# An antibody Fv against a bacterial anti-sigma factor antagonist

The target was a bacterial anti-sigma factor antagonist: MQIETTIRDGVSVTAISGRMDATTVSQFSEECQKLLESGAGRFIIDLGGLEYISSAGLRGILTMGKACRAKGAALAFCSMQSMVADMFKLSGFTSILNVFPTLEDALAGLR

The starting binder was an antibody Fv: VH: QVQLQESGPGLVKPSETLSLTCTVSGFKSSHGSVHWVRQAPGKGLEWLGVIIFDDITDYNTPFTSRLTISVDTSKNQFSLKLSSVTAADTAVYYCARNDDGSREHWGQGTLVTVSS VL: EIVLTQSPDFQSVTPKEKVTITCRASQSVGNKLHWYQQKPDQSPKLLIKHRSERASGIPSRFSGSGSGTDFTLTINSLEAEDAATYYCQQLVFFGYTFGQGTKLEIK

Co-folded model of the target and the binder:
Amino acid sequence: MQIETTIRDGVSVTAISGRMDATTVSQFSEECQKLLESGAGRFIIDLGGLEYISSAGLRGILTMGKACRAKGAALAFCSMQSMVADMFKLSGFTSILNVFPTLEDALAGLR
Amino acid sequence: QVQLQESGPGLVKPSETLSLTCTVSGFKSSHGSVHWVRQAPGKGLEWLGVIIFDDITDYNTPFTSRLTISVDTSKNQFSLKLSSVTAADTAVYYCARNDDGSREHWGQGTLVTVSS
Amino acid sequence: EIVLTQSPDFQSVTPKEKVTITCRASQSVGNKLHWYQQKPDQSPKLLIKHRSERASGIPSRFSGSGSGTDFTLTINSLEAEDAATYYCQQLVFFGYTFGQGTKLEIK
């Protein structure tokens, strides 16, 4: 799993590619925790390169969401491929997480 | 179809622990999310907390020290425990399931009265 | 903590009139704003999800609009059965909160 973080308009944009499962989710959790500890207040997770997510991956996303809420940080997700989007919908994540079709939509939504 | 039913004692003495059960059918209790909401007589709706995937909980800030939400997946039952209750905790308690970004599946509610 | 403030608290209305109820959020909630109807002695019922999407089975006289911090529920031709209390509700990062409610009475 590849993770790349950039800054756009004062927002941390973390792009994820490959697969998020029990063997890879710690990379995501560690990157997110590092950003939160550095004082970042607005996050976008760009899932455009994510081809697969397991239940362990979904739990990692919920843990990040709870950590962001505890610190008052804004969090959004964007650009999901259809299979990942279906997993989010079936798990009920679209009702509890801030999800956008594109990165530009997510940037606008967090302003 | 999804159904939820609250049950509990109806009357609880001050300083004791309020315990409620939400029995679910039409979905597996180890999946999705269940919320607890209460409504004091004549007052508005107050969100208490949520449990997701049978182990991730989040509680409304005023309740973090007194509230526990849990699930027994073998019985398809969600539980709410609120410790150290006072008359201010008198309310109708609801459990609700969120499907496709919706809370259209609510239990009927159960009244709990806190009185000496 | 996100606070939702509804206006008005009460409104007495005549059937077939257009009714508007507003909800103001203390900070932006995007489109994660929902509307519930609650009749006496009943569980809340979802009317509008994600700002403007009617829930299944909800009559077309109900509509939602707004963005960011300011949201409106509109009932375009009020019917007697619409007498109820209406709540806005937001969801941002597990932080569920409800507005204080707006009671509609029929004259």

No binding measurement entered this account; every structure, contact and outcome was predicted. Numbering is sequential along each chain, and binder residues are identified as heavy or light.

The site combined hydrophobic and basic patches. The heavy CDR-H2 loop lay against target Leu58, Leu62 and Phe93 and formed salt bridges with target Arg59 and Arg69. The light CDR-L3 loop spanned target Leu62 and Ile96, both helical, and the strand residues Ala74 and Leu75. Each step mutated the best design so far, called the incumbent.

## CDR-H2 and CDR-L3 on the helices

In step 1, changing heavy isoleucine 52 to leucine made predicted binding go up. Isoleucine had only grazed target Leu62 and Ile96, whereas leucine settled against target Gly92, Phe93 and Ile96. Moving the branch point away from the backbone probably suited this hydrophobic patch. CDR-H1 also engaged target Leu90 and Ser95, although heavy Asp55 lost its salt bridge. The variant became the incumbent.

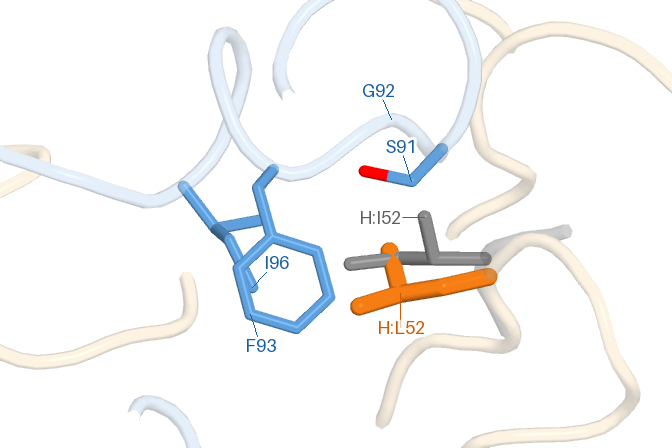
Heavy isoleucine 52 (gray) to leucine (orange), with target Ser91, Gly92, Phe93 and Ile96 in blue. Each close-up shows one of several predicted models, with close polar atoms joined by dashes; a bond that most other predictions lack is treated as absent in the text.

When light glycine 30 to aspartate, phenylalanine 93 to isoleucine and phenylalanine 94 to tryptophan were modeled in step 2, the complex was destabilized. Light Asp30 lost glycine's backbone hydrogen bond to target Gly109, light Ile93 withdrew from target Ala73 to Leu75, and light Trp94 gave up target Gly65 and Leu97. No single mutation could be blamed, and none was kept.

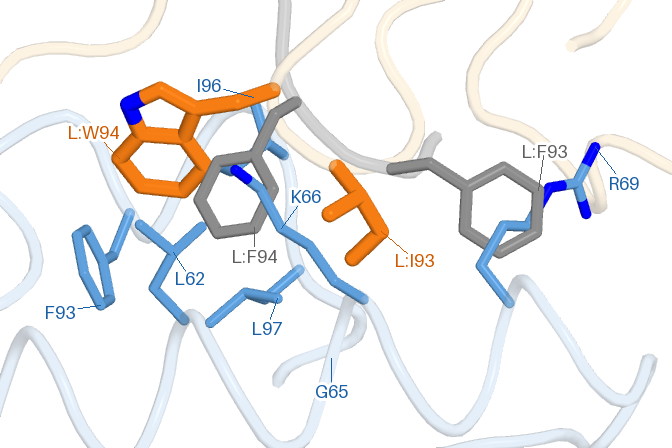
Light phenylalanine 94 to tryptophan and phenylalanine 93 to isoleucine, near target Leu62, Gly65, Arg69 and Ile96.

The light phenylalanine 93 to aspartate variant of step 3 was dropped, being predicted to bind worse. The ring had covered target Arg69, Ala73, Ala74 and Leu75, but the short carboxylate scarcely reached that arginine. Lost nonpolar packing was a likely cause, and heavy Asp100 also lost a salt bridge to target Lys89.

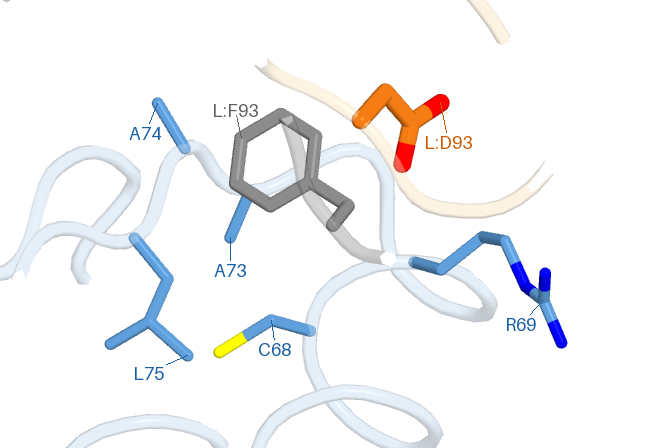
Light phenylalanine 93 to aspartate, beside target Arg69, Ala73, Ala74 and Leu75.

In step 4, heavy phenylalanine 53 to leucine, aspartate 54 to alanine and isoleucine 56 to methionine made for a far better predicted binder. Heavy Leu53 preserved the contacts with target Ser91, while heavy Ala54 kept a backbone hydrogen bond to target Arg59 but lost the salt bridge. Heavy Met56 added target Leu58 and Phe93 to isoleucine's partners, Arg59 and Leu62. Its longer, flexible chain plausibly reached further into the hydrophobic patch, but its contribution was not isolated. All three mutations were carried forward.

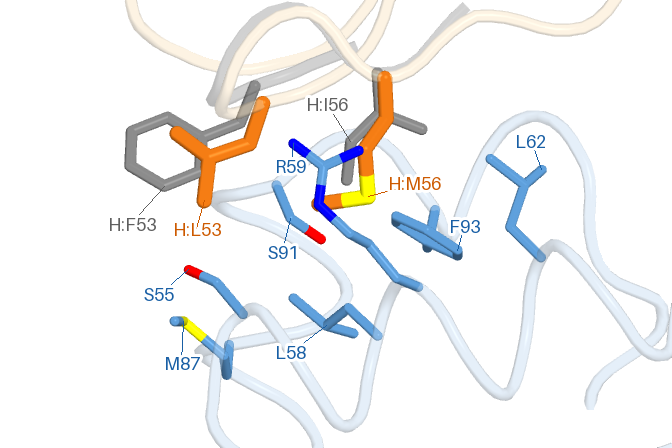
Heavy isoleucine 56 to methionine and phenylalanine 53 to leucine, with target Leu58, Arg59, Leu62, Ser91 and Phe93.

## CDR-H1 and the light loops along the target's C-terminal segment

Step 5 set heavy histidine 31 to serine and glycine 101 to glutamate against the incumbent, and predicted binding was judged about equivalent. Serine rested on target Leu90 as histidine had, and heavy position 101, in CDR-H3, made no lasting contact in either form. The incumbent stayed.

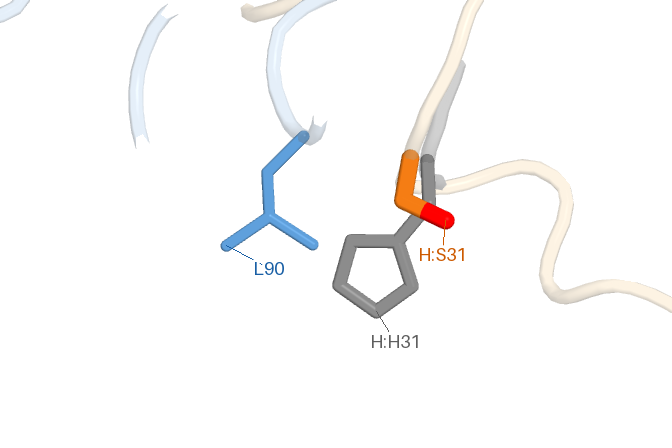
Heavy histidine 31 to serine, beside target Leu90.

In step 6, heavy serine 33 to asparagine, heavy histidine 35 to tyrosine and light asparagine 31 to isoleucine left the predicted hold looser. Both heavy positions lost hydrogen bonds to target Ser95, and light position 31 lost its faint contacts. Heavy Val50 and Leu52 also parted from target Ile96, suggesting that the larger side chains disturbed neighboring packing. The set was discarded.

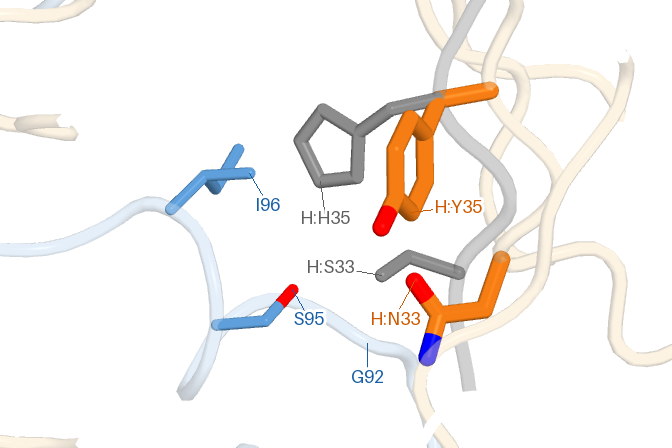
Heavy serine 33 to asparagine and histidine 35 to tyrosine, with target Gly92, Ser95 and Ile96.

With light leucine 91 to isoleucine and phenylalanine 93 to serine in step 7, predicted binding went down. Light Ile91 kept target Ile96 and added Leu97. Light Ser93 exchanged the ring's packing across target Gly72 to Ala74 for a hydrogen bond to the Ala73 backbone. Step 3 made the missing ring the likelier cause, and neither mutation was retained.

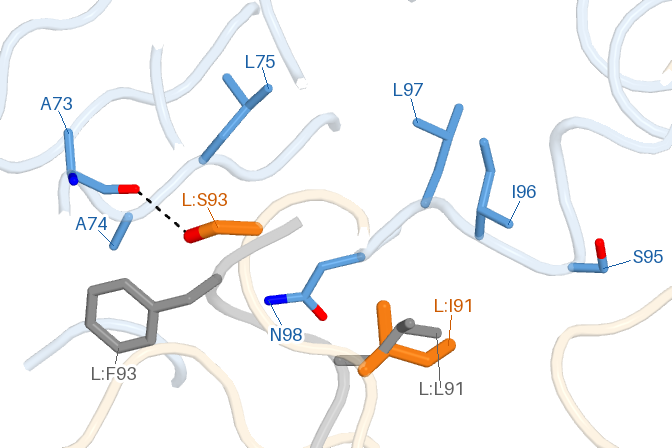
Light phenylalanine 93 to serine and leucine 91 to isoleucine, near target Ala73, Ala74, Ile96 and Leu97.

When heavy asparagine 98 to leucine and light lysine 32 to arginine were modeled in step 8, the complex was stabilized. Heavy position 98 only brushed target Ser95 before and after. Light Arg32 kept lysine's contacts with target Phe100 and the Val99 backbone, and hydrogen-bonded to target Asn98, where lysine had merely packed. CDR-L1 also gained hydrogen bonds to target Arg42 and Gly109. Arginine's broader array of donors may have helped, although the mutations were not tested separately. Both entered the incumbent.

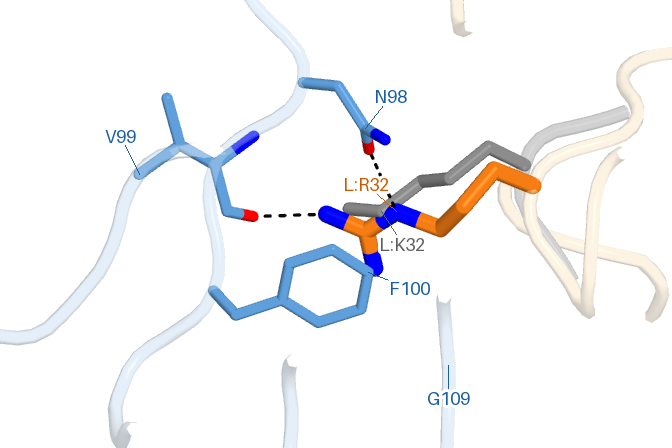
Light lysine 32 to arginine, with target Asn98, Val99, Phe100 and Gly109.

The heavy glycine 32 to arginine variant of step 9 brought no clear predicted gain or loss. Glycine's backbone hydrogen bond with target Leu90 gave way to a glancing contact, so that bond appeared dispensable. Glycine was retained.

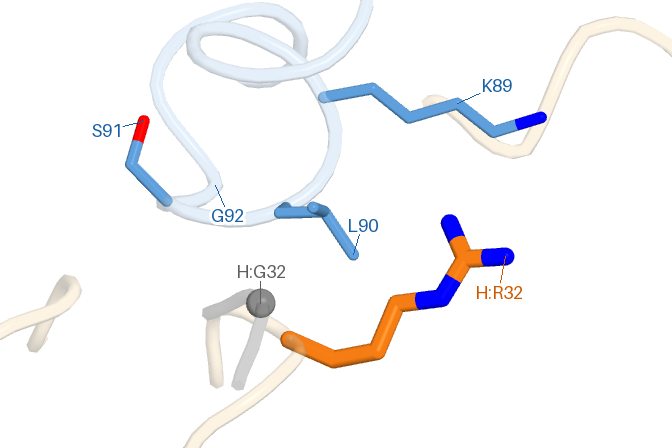
Heavy glycine 32 to arginine, near target Lys89, Leu90, Ser91 and Gly92.

In step 10, heavy histidine 31 to serine and light leucine 91 to threonine made for a worse predicted binder and were rejected. Heavy Ser31 only skimmed target Leu90, and light Thr91 lost leucine's packing against target Leu97 and Asn98. Since the serine had been tolerated in step 5, suspicion fell on the shorter, more polar threonine.

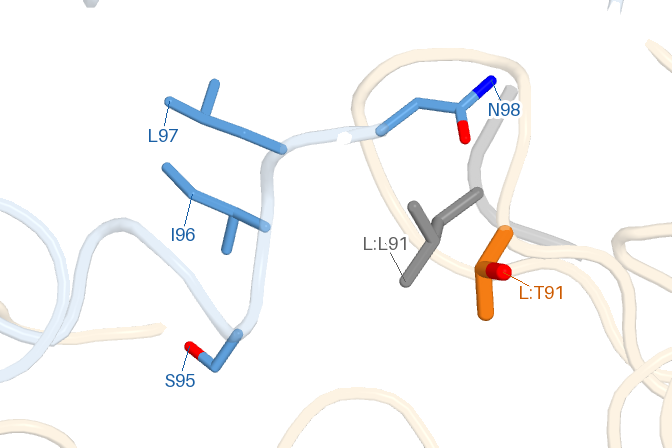
Light leucine 91 to threonine, beside target Ser95, Ile96, Leu97 and Asn98.

Step 11 compared light glycine 30 to tryptophan with the incumbent, and computed binding was roughly equivalent. Glycine had hardly met the target's C-terminus. Tryptophan lay against target Ile44, Ala74, Ala76, Phe100, Gly109 and Leu110 and hydrogen-bonded to the Ala106 backbone. Some other CDR-L1 contacts were lost, but the contacts did not clearly explain the lack of gain. The mutation was not adopted.

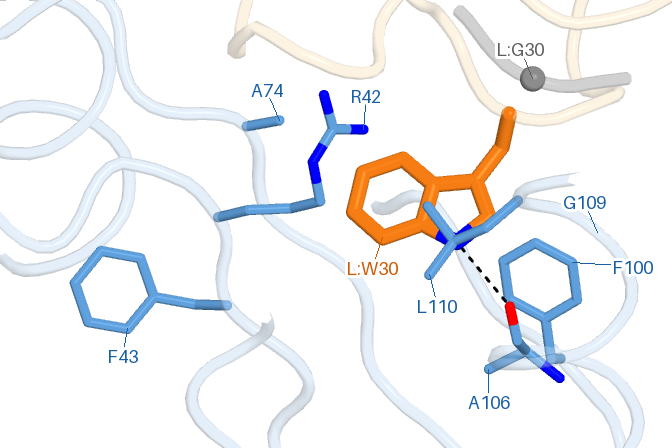
Light glycine 30 to tryptophan, among target Ala74, Phe100, Ala106, Gly109 and Leu110.

## The surface between target Arg69 and Ser95

In step 12, light phenylalanine 94 to aspartate left the modeled hold looser than the incumbent's. The ring had bridged target Leu62, Gly65, Lys66 and Arg69 on one side and Ile96 and Leu97 on the other. Aspartate touched only Arg69. Despite the basic residues nearby, this position appeared to need nonpolar bulk, and phenylalanine stayed.

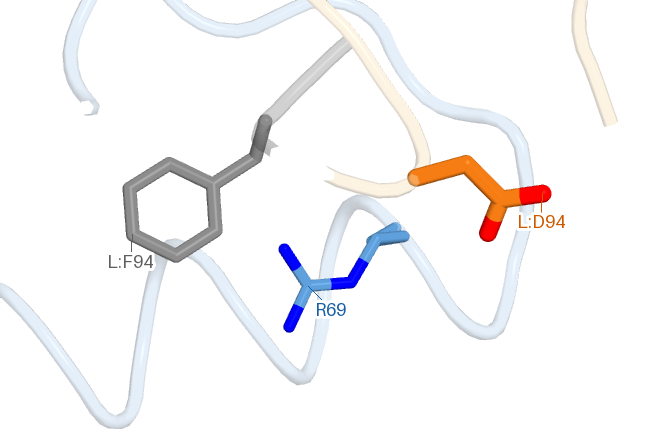
Light phenylalanine 94 to aspartate, beside target Arg69.

With heavy serine 33 to glutamate in step 13, predicted binding stayed about where it was. Glutamate remained against target Gly92 and replaced serine's hydrogen bond to target Ser95 with packing, apparently an even exchange. The incumbent stood.

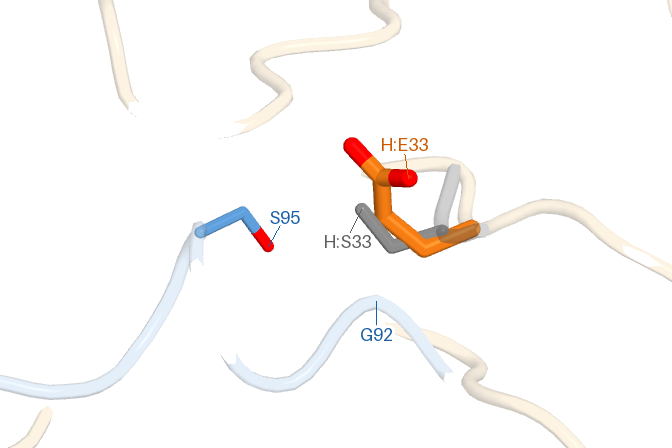
Heavy serine 33 to glutamate, with target Gly92 and Ser95.

When light arginine 32 to tyrosine and phenylalanine 94 to glutamate were modeled in step 14, the complex was greatly destabilized. Light Tyr32 kept the hydrogen bond to the target Val99 backbone but lost the one to Asn98. Light Glu94, like aspartate before it, retained only target Arg69. The losses in the two loops may have compounded, and the pair was discarded.

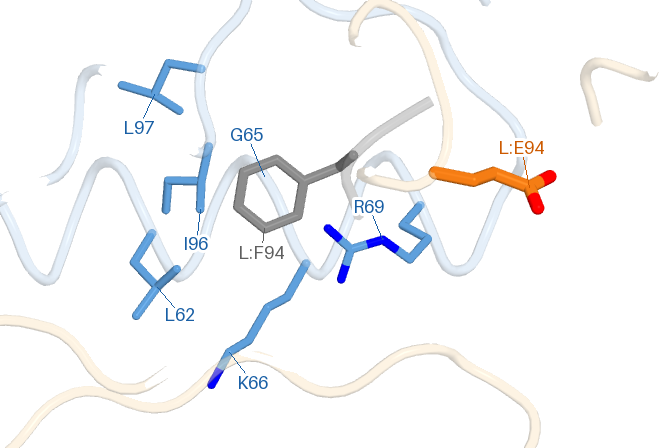
Light phenylalanine 94 to glutamate, with target Leu62, Gly65, Lys66, Arg69, Ile96 and Leu97.

The step 15 variant, heavy aspartate 58 to valine with light valine 92 to tyrosine and light phenylalanine 94 to leucine, was dropped for weaker predicted binding. Heavy Val58 touched target Leu62 but forfeited the salt bridge to Arg69. Light Tyr92 moved to target Asn98, abandoning Ala74 and the backbone pairing with Leu75. Light Leu94 preserved most of the ring's contacts, except target Leu62. Any of these losses could have contributed.

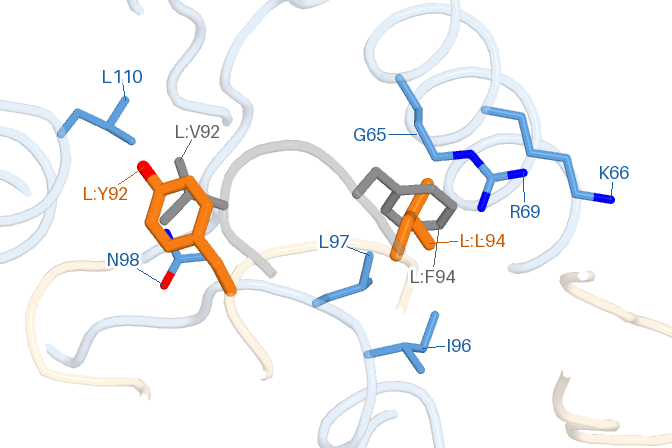
Light phenylalanine 94 to leucine and valine 92 to tyrosine, near target Gly65, Arg69, Ile96 and Asn98.

Step 16 weighed heavy serine 33 to histidine and threonine 57 to glutamate against the incumbent, and predicted binding was judged much the same. Heavy His33 leaned on target Gly92 and Ser95 without serine's hydrogen bond. Heavy position 57 bonded to target Lys66 through its backbone, which probably explained its tolerance. Neither mutation was carried forward.

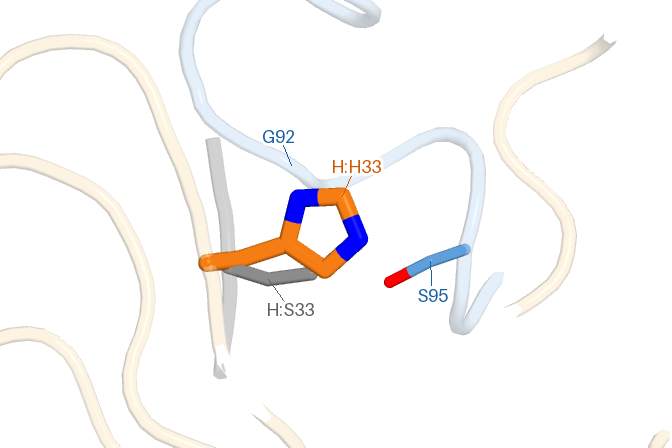
Heavy serine 33 to histidine, with target Gly92 and Ser95.

In step 17, heavy aspartate 58 to tryptophan, light phenylalanine 93 to methionine and light tyrosine 96 to leucine were judged far worse than the incumbent in predicted binding. Heavy Trp58 traded the salt bridge with target Arg69 for packing against Gly65 and Ile96. Light Met93 barely reached target Ala73 and Ala74, and light Leu96 lost tyrosine's hydrogen bond to the target Ser95 backbone. The whole binder shifted and shed CDR-H1 contacts, obscuring individual causes. The set was rejected.

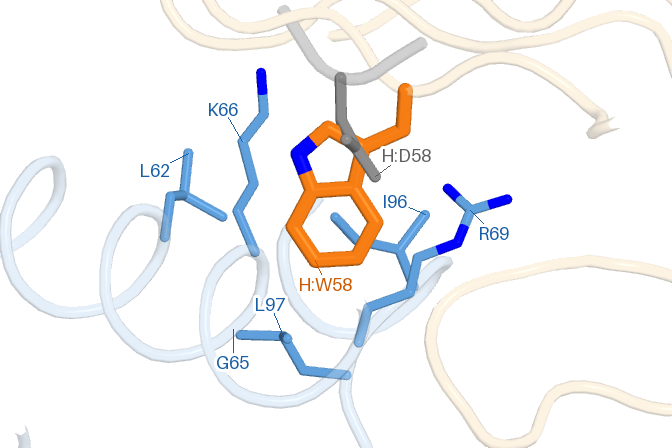
Heavy aspartate 58 to tryptophan, near target Gly65, Lys66, Arg69 and Ile96.

## The interface as a whole

The best design was the incumbent from step 8, predicted to bind far better than the start. It carried heavy Leu52, Leu53, Ala54, Met56 and Leu98 with light Arg32, and its interface was modeled with confidence.

Its sequence was: VH: QVQLQESGPGLVKPSETLSLTCTVSGFKSSHGSVHWVRQAPGKGLEWLGVILLADMTDYNTPFTSRLTISVDTSKNQFSLKLSSVTAADTAVYYCARLDDGSREHWGQGTLVTVSS VL: EIVLTQSPDFQSVTPKEKVTITCRASQSVGNRLHWYQQKPDQSPKLLIKHRSERASGIPSRFSGSGSGTDFTLTINSLEAEDAATYYCQQLVFFGYTFGQGTKLEIK

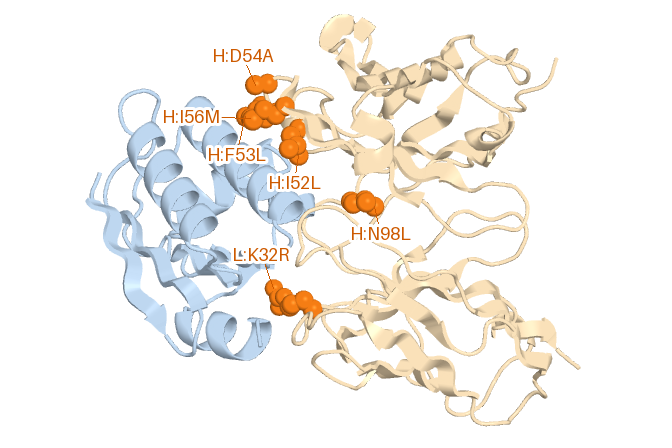
The final complex, with the target in pale blue, the binder in pale orange and the mutated side chains as orange spheres.

The predictions favored nonpolar side chains over target Leu58, Leu62, Phe93 and Ile96, supplied by heavy Leu52, heavy Met56 and light Phe94. They also favored an aromatic ring at light 93, over target Ala73 and Ala74, and probably leucine's bulk at light 91. Around this core they favored polar partners, though only on the evidence of combined mutations: light Arg32 at target Asn98, heavy Asp58 at target Arg69, and heavy His35 and light Tyr96 at target Ser95.

Heavy positions 32, 33 and 57 and light 30 accepted larger residues without predicted benefit. The changes to avoid were small polar or acidic replacements for the rings at light 93 and 94, even with basic target residues close by.